Q: The target is the brain-like fatty acid-binding protein from Oppia nitens.

Target sequence: MSIIGNFTKIYTFKSSDNVLAFLMMRGVPNDKAVKWSKLKSGIDIIKEGNLFTIRRYRDIDEQSHDISFELDKEFDETRPNGQTVRSIVVAGGNDGNQLIKTQLGDNETKFVYDFNDNKLVITGTYTSNGLQAQWIYTSTKQLDN

Starting minibinder: NPPGFDPERDSMVRALSRAALQAVSQGLAEDAVVFLAGLVREYATPRQWREFRRALRRARRERAQ

Predicted starting complex, target first:
Amino acid sequence: MSIIGNFTKIYTFKSSDNVLAFLMMRGVPNDKAVKWSKLKSGIDIIKEGNLFTIRRYRDIDEQSHDISFELDKEFDETRPNGQTVRSIVVAGGNDGNQLIKTQLGDNETKFVYDFNDNKLVITGTYTSNGLQAQWIYTSTKQLDN
Amino acid sequence: NPPGFDPERDSMVRALSRAALQAVSQGLAEDAVVFLAGLVREYATPRQWREFRRALRRARRERAQ
């Protein structure tokens, strides 16, 4: 399904790969990087009109970190180390099934959100050197409004 | 467990070593490999560091072939 219309999808954590190295390359302290690399928290994708919200639960206690954006428009977000960066999200994929977020500036990274049926695969890549991390989620239900 | 053994540090060293070796096998930029190897050196025991260096040299040789 393409990313159109108003919806909310709840994604449950399935697996991740190479997250510790990815976080430490960004300067996340080792104790936080170890803890966050083991998180199995879910992610919610919310779209209301032109506004997207990606809600990530960072801790086992389910505190969330939200970013909200419109496609093709730069916005500020905060990295896990507290650094504020400029980001932009564009639509992508051959079937219009991707959101592609670029965090601009130093340590530029690209996050591809690949939506395919009830599966979400997020791949983060450092554009300068190719180091990647991946998170895989499955959708367990879609909220009706 | 040996005196001073830290299972969380040991797990971190193994994960970083794997990431560094994967970076070599995938042909990633050298600065990523150097950075990850530096982290392994920082946290590894002398035995782990020796074993990692041996694995890293092998991976680089195999990649060059």

All structures and binding outcomes here are computed predictions, with nothing measured in an assay.

The first round makes A15N/L16I/L39N in the binder. How does it fare?

A: It scores below the start, which remains the reference, the design to beat. I16 keeps the leucine's contacts with target L20, A21 and M24, and N39 still meets M24. Binder N15 settles against target L20, and binder M12 gains target N30. Contacts are thus preserved, but placing polar asparagines against greasy side chains may be costly.

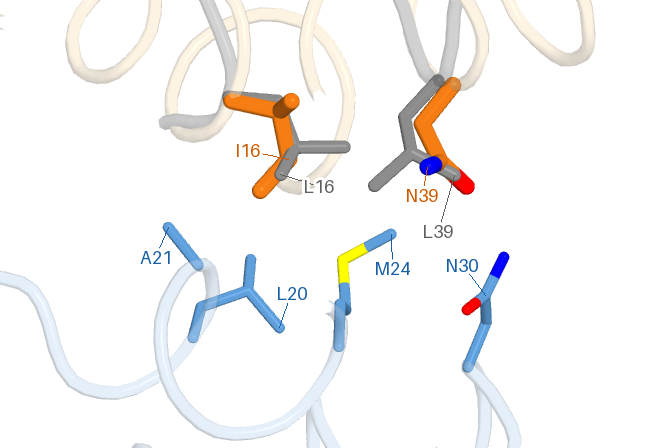
L16I and L39N near target L20, A21, M24 and N30, with old side chains gray, new ones orange and target residues blue. Dashes in these pictures mark polar contacts in a single prediction; the text counts only contacts that most of the models share.

Q: What about L16R/D31E?

A: This also scores below the reference, and no reliable bound arrangement emerges. Binder D31 only grazes target N129, whereas L16 sits against target L20, A21 and M24. A charged arginine in that nonpolar patch is the likelier problem.

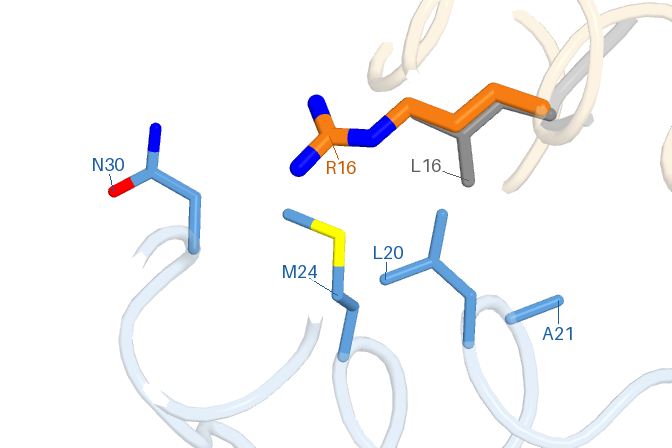
L16R laid onto the reference pose, beside target L20, A21, M24 and N30.

Q: And A19S/Q22R, both in the first helix?

A: The pair scores above the reference and takes its place. The old alanine brushes target N18 and A21, and the glutamine just reaches N18. Now the S19 hydroxyl hydrogen-bonds to target N18, and the positive R22 forms a salt bridge with target D17. Both suit this polar patch, though their contributions cannot be separated.

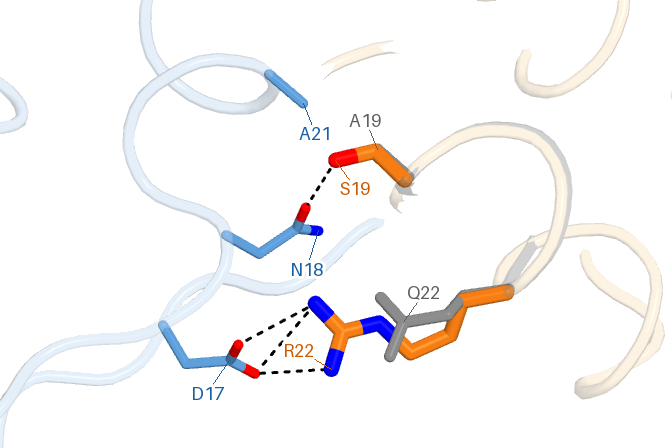
A19S and Q22R with target D17, N18 and A21.

Q: What does L16M/R22T/L39M do from there?

A: It scores far below the new reference. Short, neutral T22 loses the salt bridge to target D17. M16 keeps target L20 and A21 but lets go of M24, which binder M39 still touches. Either loss could contribute.

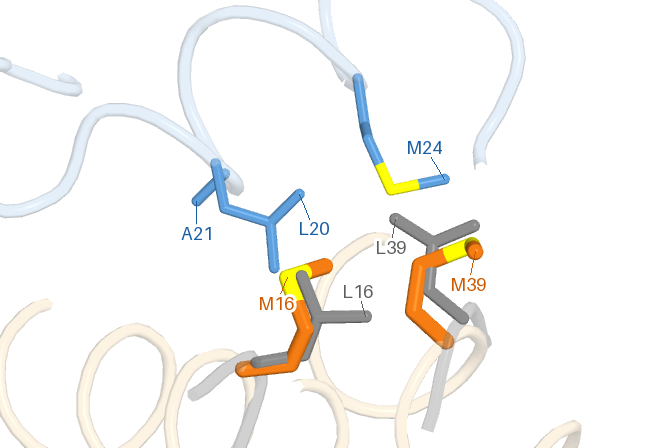
L16M and L39M with target L20, A21 and M24.

Q: How about M12F/L16H/R22Y?

A: That scores far below the reference, with the binder's placement uncertain. In the reference, M12 lies against target L20 and V34, L16 covers the neighboring nonpolar patch, and R22 pairs with target D17. Rigid rings may fit these sites poorly, and tyrosine lacks the charge for a salt bridge.

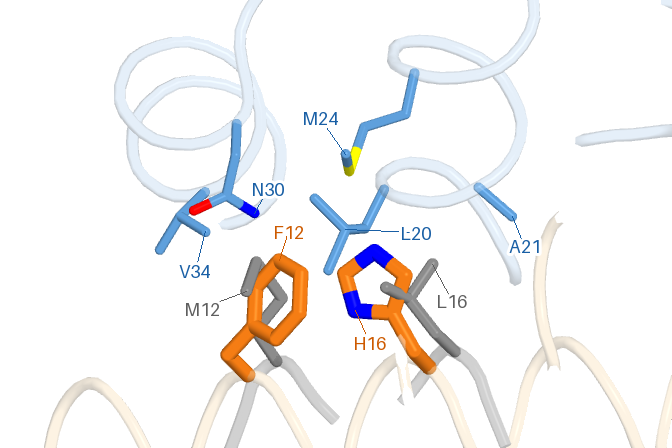
L16H and M12F with target L20, A21, M24, N30 and V34.

Q: What happens with two glycines, R22G/A32G?

A: The design scores far below the reference. G22 has no side chain to reach target D17. In the binder's second helix, A32 rests on target N129, while G32 only skims N129 and M25. Glycine's flexibility may also destabilize both helices.

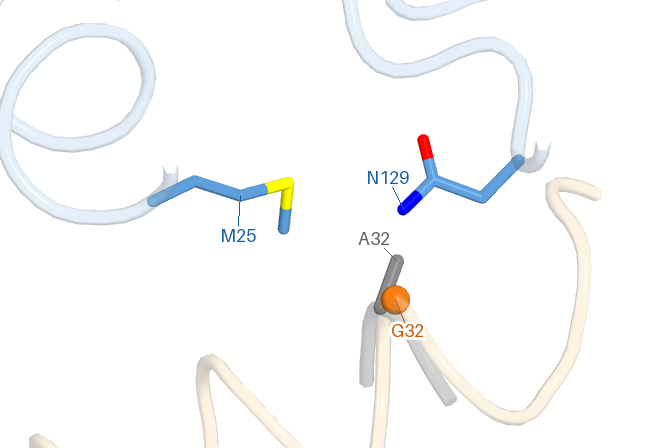
A32G beside target M25 and N129.

Q: The next round is L28T/A32L. Where does it land?

A: Far below the reference. L28, in the binder's loop, lies against target G130 and L131, and threonine trades that for a faint touch on N129. L32 reaches target L131 as well as N129, but binder L36 loses target A21. The bulkier residue at 32 may nudge the second helix out of place.

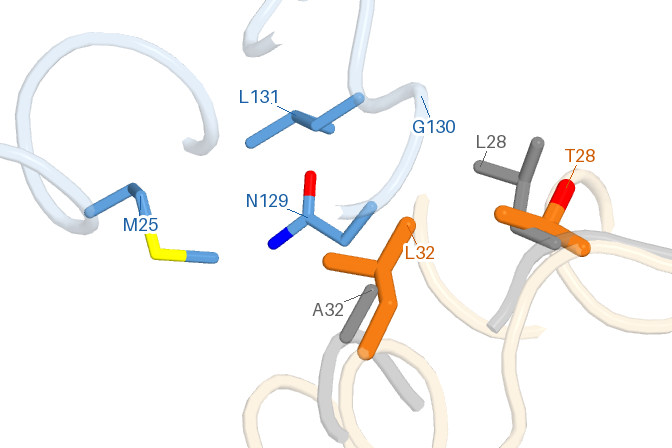
A32L and L28T with target M25, N129, G130 and L131.

Q: And M12Y/A15N?

A: It scores far below the reference. Y12 keeps target L20 and V34 and adds packing and a hydrogen bond with N30, while binder Y43 loses its contact there. N15 again presses on target L20, which alanine hardly reaches. Crowding around N30 or a polar amide against leucine might outweigh the new bond.

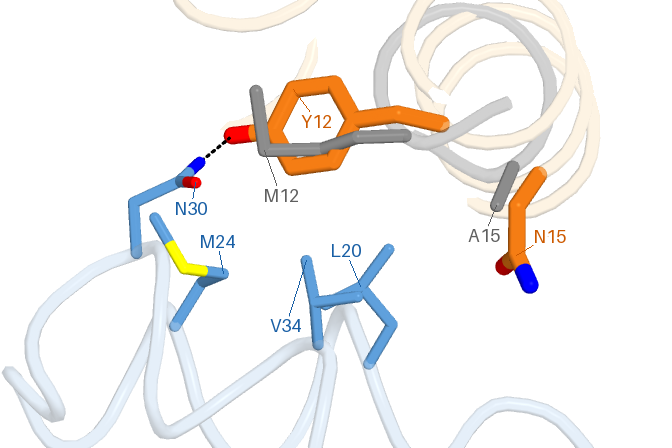
M12Y and A15N with target L20, M24, N30 and V34.

Q: What comes of E8M/Y43L?

A: This scores above the reference, so both substitutions carry forward. Binder E8, salt-bridged to target K38 in the starting design, lies against target V34 going into this round. Methionine keeps that contact and plausibly suits valine better than a charged group does. L43 has only a glancing contact with target N30, where tyrosine packs, so the contacts show no obvious benefit there. Neither change is tested alone.

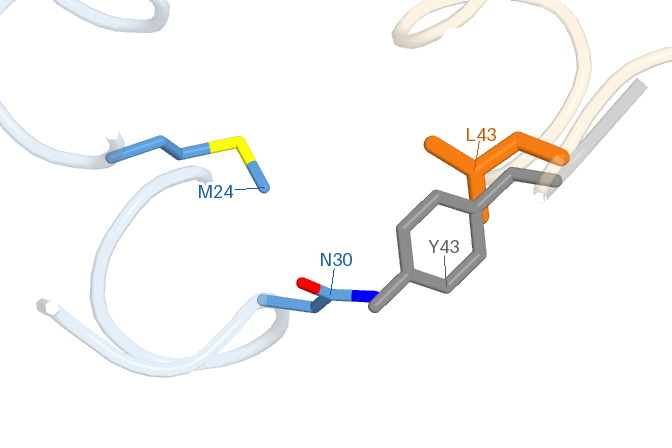
Y43L near target M24 and N30.

Q: How does M12Q/A15Y/A32H compare?

A: It scores far below the reference and yields no trustworthy pose. Binder M12 by now contacts target L20, M24, N30 and V34, a mostly nonpolar site that may disfavor glutamine. The alanines at 15 and 32, beside target L20 and N129 respectively, may leave too little room for rings.

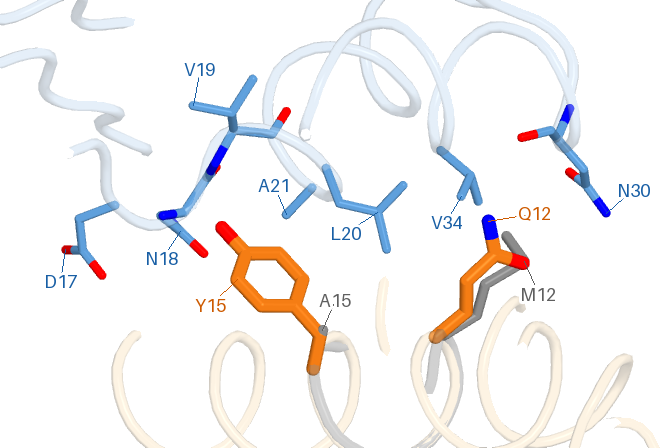
M12Q and A15Y laid onto the reference pose, with target residues including L20, A21, N30 and V34.

Q: What about D31T/V33I/L39Y, all in the second helix?

A: Together they score above the reference and become the new one. T31 grazes target N129 as aspartate does, neither residue at 33 makes lasting contact, and Y39 takes over leucine's place on target M24. The contacts don't explain the gain. An aromatic ring can pair well with methionine, but that is only one possible cause.

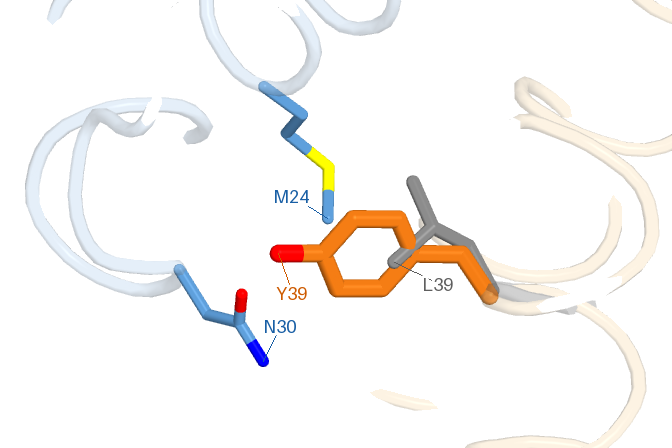
L39Y near target M24 and N30.

Q: And L16P/L28F?

A: The variant scores far below the reference, without a dependable pose. Proline probably disrupts the first helix just where L16 meets target L20, A21 and M24. Any effect of phenylalanine at the loop's contact with target G130 and L131 cannot be told apart.

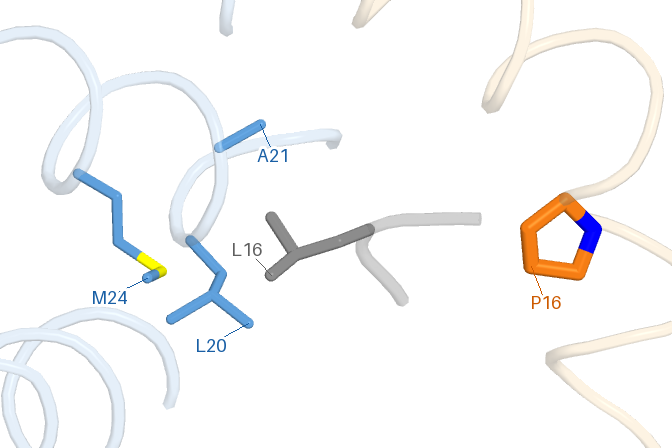
L16P laid onto the reference pose, by target L20, A21 and M24.

Q: Where does L16M/R22Q/T31W come out?

A: It scores far below the reference too. M16 retains leucine's partners this time, but Q22 merely brushes target D17 and N18, with no salt bridge. W31 spreads over target S128 and N129, and binder M8 gains target D31. Meanwhile binder A29 loses its backbone hydrogen bond to target N129, and binder L36 loses target A21. The added packing apparently fails to repay these losses.

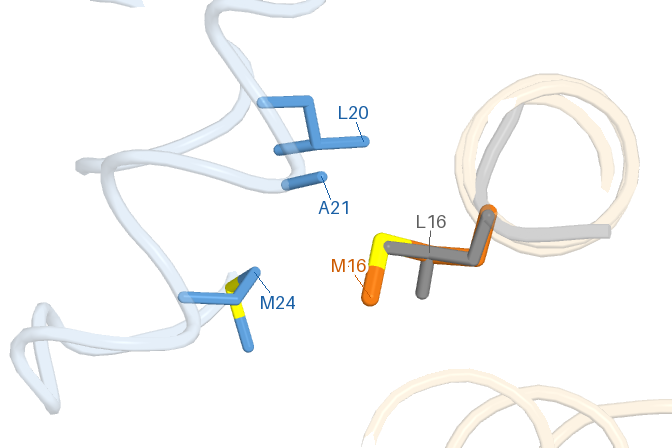
L16M with target L20, A21 and M24.

Q: What is the result of F35M/L43M?

A: That round scores below the reference. F35 spans target M24 and M25, while M35 holds only M25. M43 lightly touches target M24 and N30, adding little over leucine. Binder Y39 gains a hydrogen bond to the target's M24 backbone, but the broad ring at 35 may matter more.

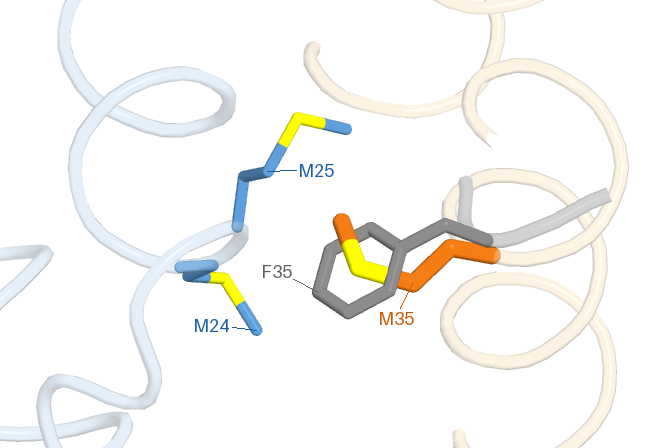
F35M beside target M24 and M25.

Q: How about A29G/F35Y/Y39K?

A: It scores below the reference. G29 keeps the backbone hydrogen bond with target N129 but loses alanine's packing. Y35 still covers target M24 and M25 and hydrogen-bonds to the M24 backbone, while binder T31 gains a bond to target N129. K39 stays on target M24. The lost methyl at 29, or a charge replacing the ring at 39, may cost more than the new bonds give.

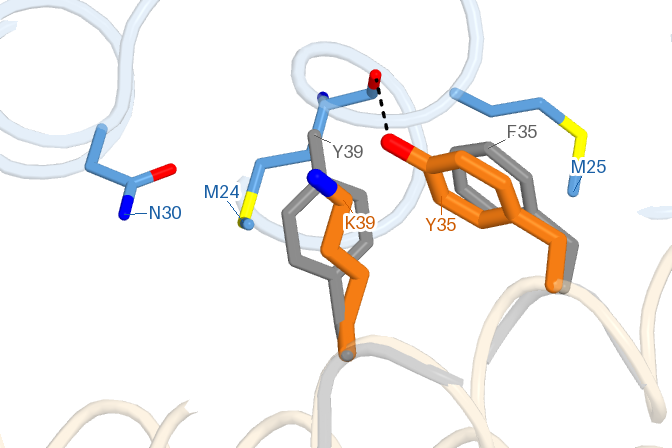
F35Y and Y39K with target M24, M25 and N30.

Q: And A32S/Y39M?

A: These score far below the reference. S32 still meets target N129 and M39 still meets target M24, so the contacts leave the drop unexplained. Serine's weaker helix preference or the loss of the aromatic face could be involved.

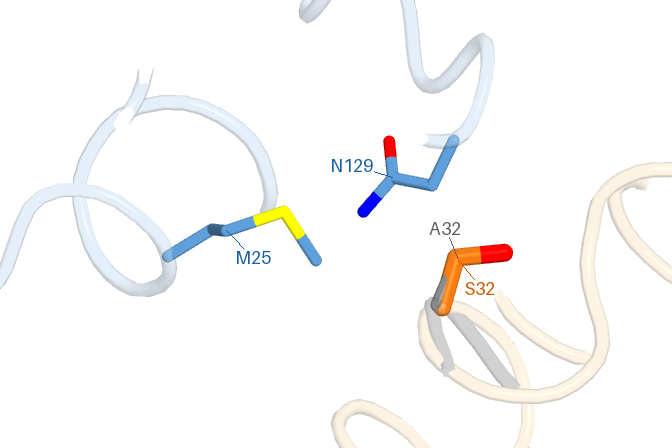
A32S beside target M25 and N129.

Q: What does M12Q/L43E give?

A: A design that scores far below the reference and cannot be placed reliably on the target. Binder L43 hardly reaches target N30, whereas M12 nestles among target L20, M24, N30 and V34. Suspicion falls on the polar glutamine, though the new charge at 43 could contribute.

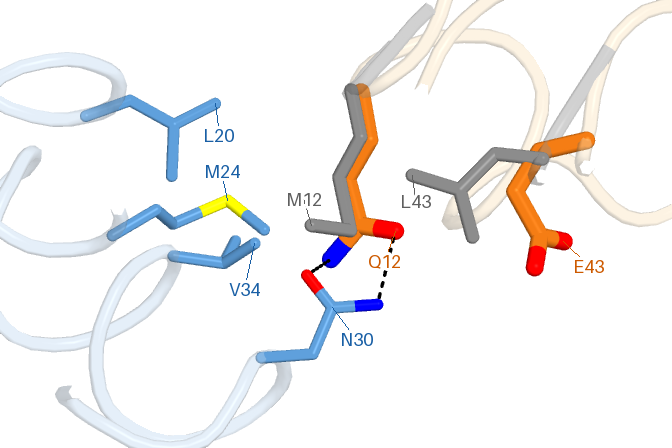
M12Q and L43E with target L20, M24, N30 and V34.

Q: How does R22H/L28V fare?

A: It scores far below the reference. V28 keeps target G130 and L131, though with a smaller side chain. Histidine, shorter than arginine and mostly neutral, finds no stable partner, so the lost salt bridge to target D17 is the likelier cause.

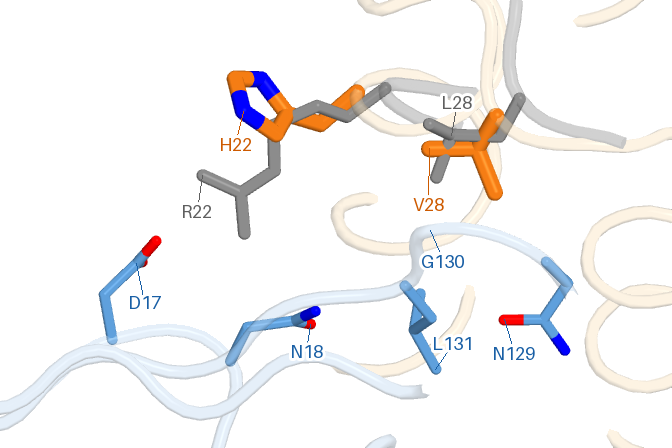
L28V and R22H with target D17, N18, N129, G130 and L131.

Q: Which design is best overall?

A: The one carrying E8M/A19S/Q22R/D31T/V33I/L39Y/Y43L. It scores far above the start, and its interface is predicted with confidence.

Final sequence: NPPGFDPMRDSMVRALSRSALRAVSQGLAETAIVFLAGYVRELATPRQWREFRRALRRARRERAQ

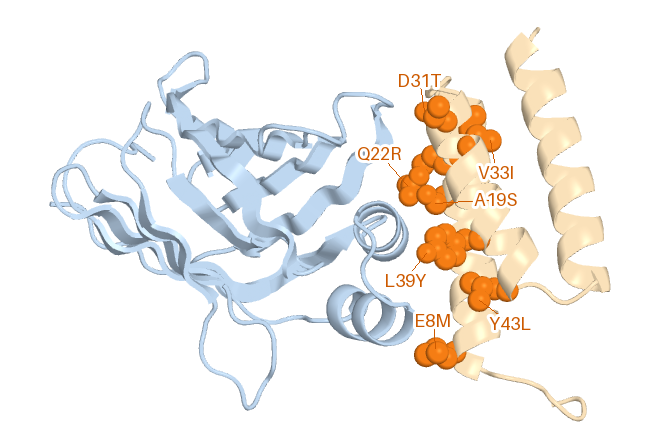
The whole final complex, with the target pale blue, the binder pale orange and side chains that differ from the start as orange spheres.

Q: What does this target want from a binder?

A: The predictions favor a nonpolar face over the target's helical L20, A21, M24, M25 and V34. The binder supplies methionines at 8 and 12, leucines at 16 and 36, and aromatic rings at F35 and Y39.

Beside that face, they favor a small hydrogen-bonding residue at binder 19 for target N18, and a long, positive arginine at 22 for target D17. Every round that replaces this arginine scores far below its reference. Around the binder's loop, they favor L28 against target G130 and L131, and small alanines at 29 and 32 against target N129, with a backbone hydrogen bond from A29.

They disfavor polar or aromatic replacements for binder M12, any of the tested replacements for L16 or A32, larger residues at 15, and glycine or proline within the helices. Because the substitutions come in groups, these preferences are inferences. Extra contacts alone do not ensure better predicted binding, especially when they come at the expense of existing ones.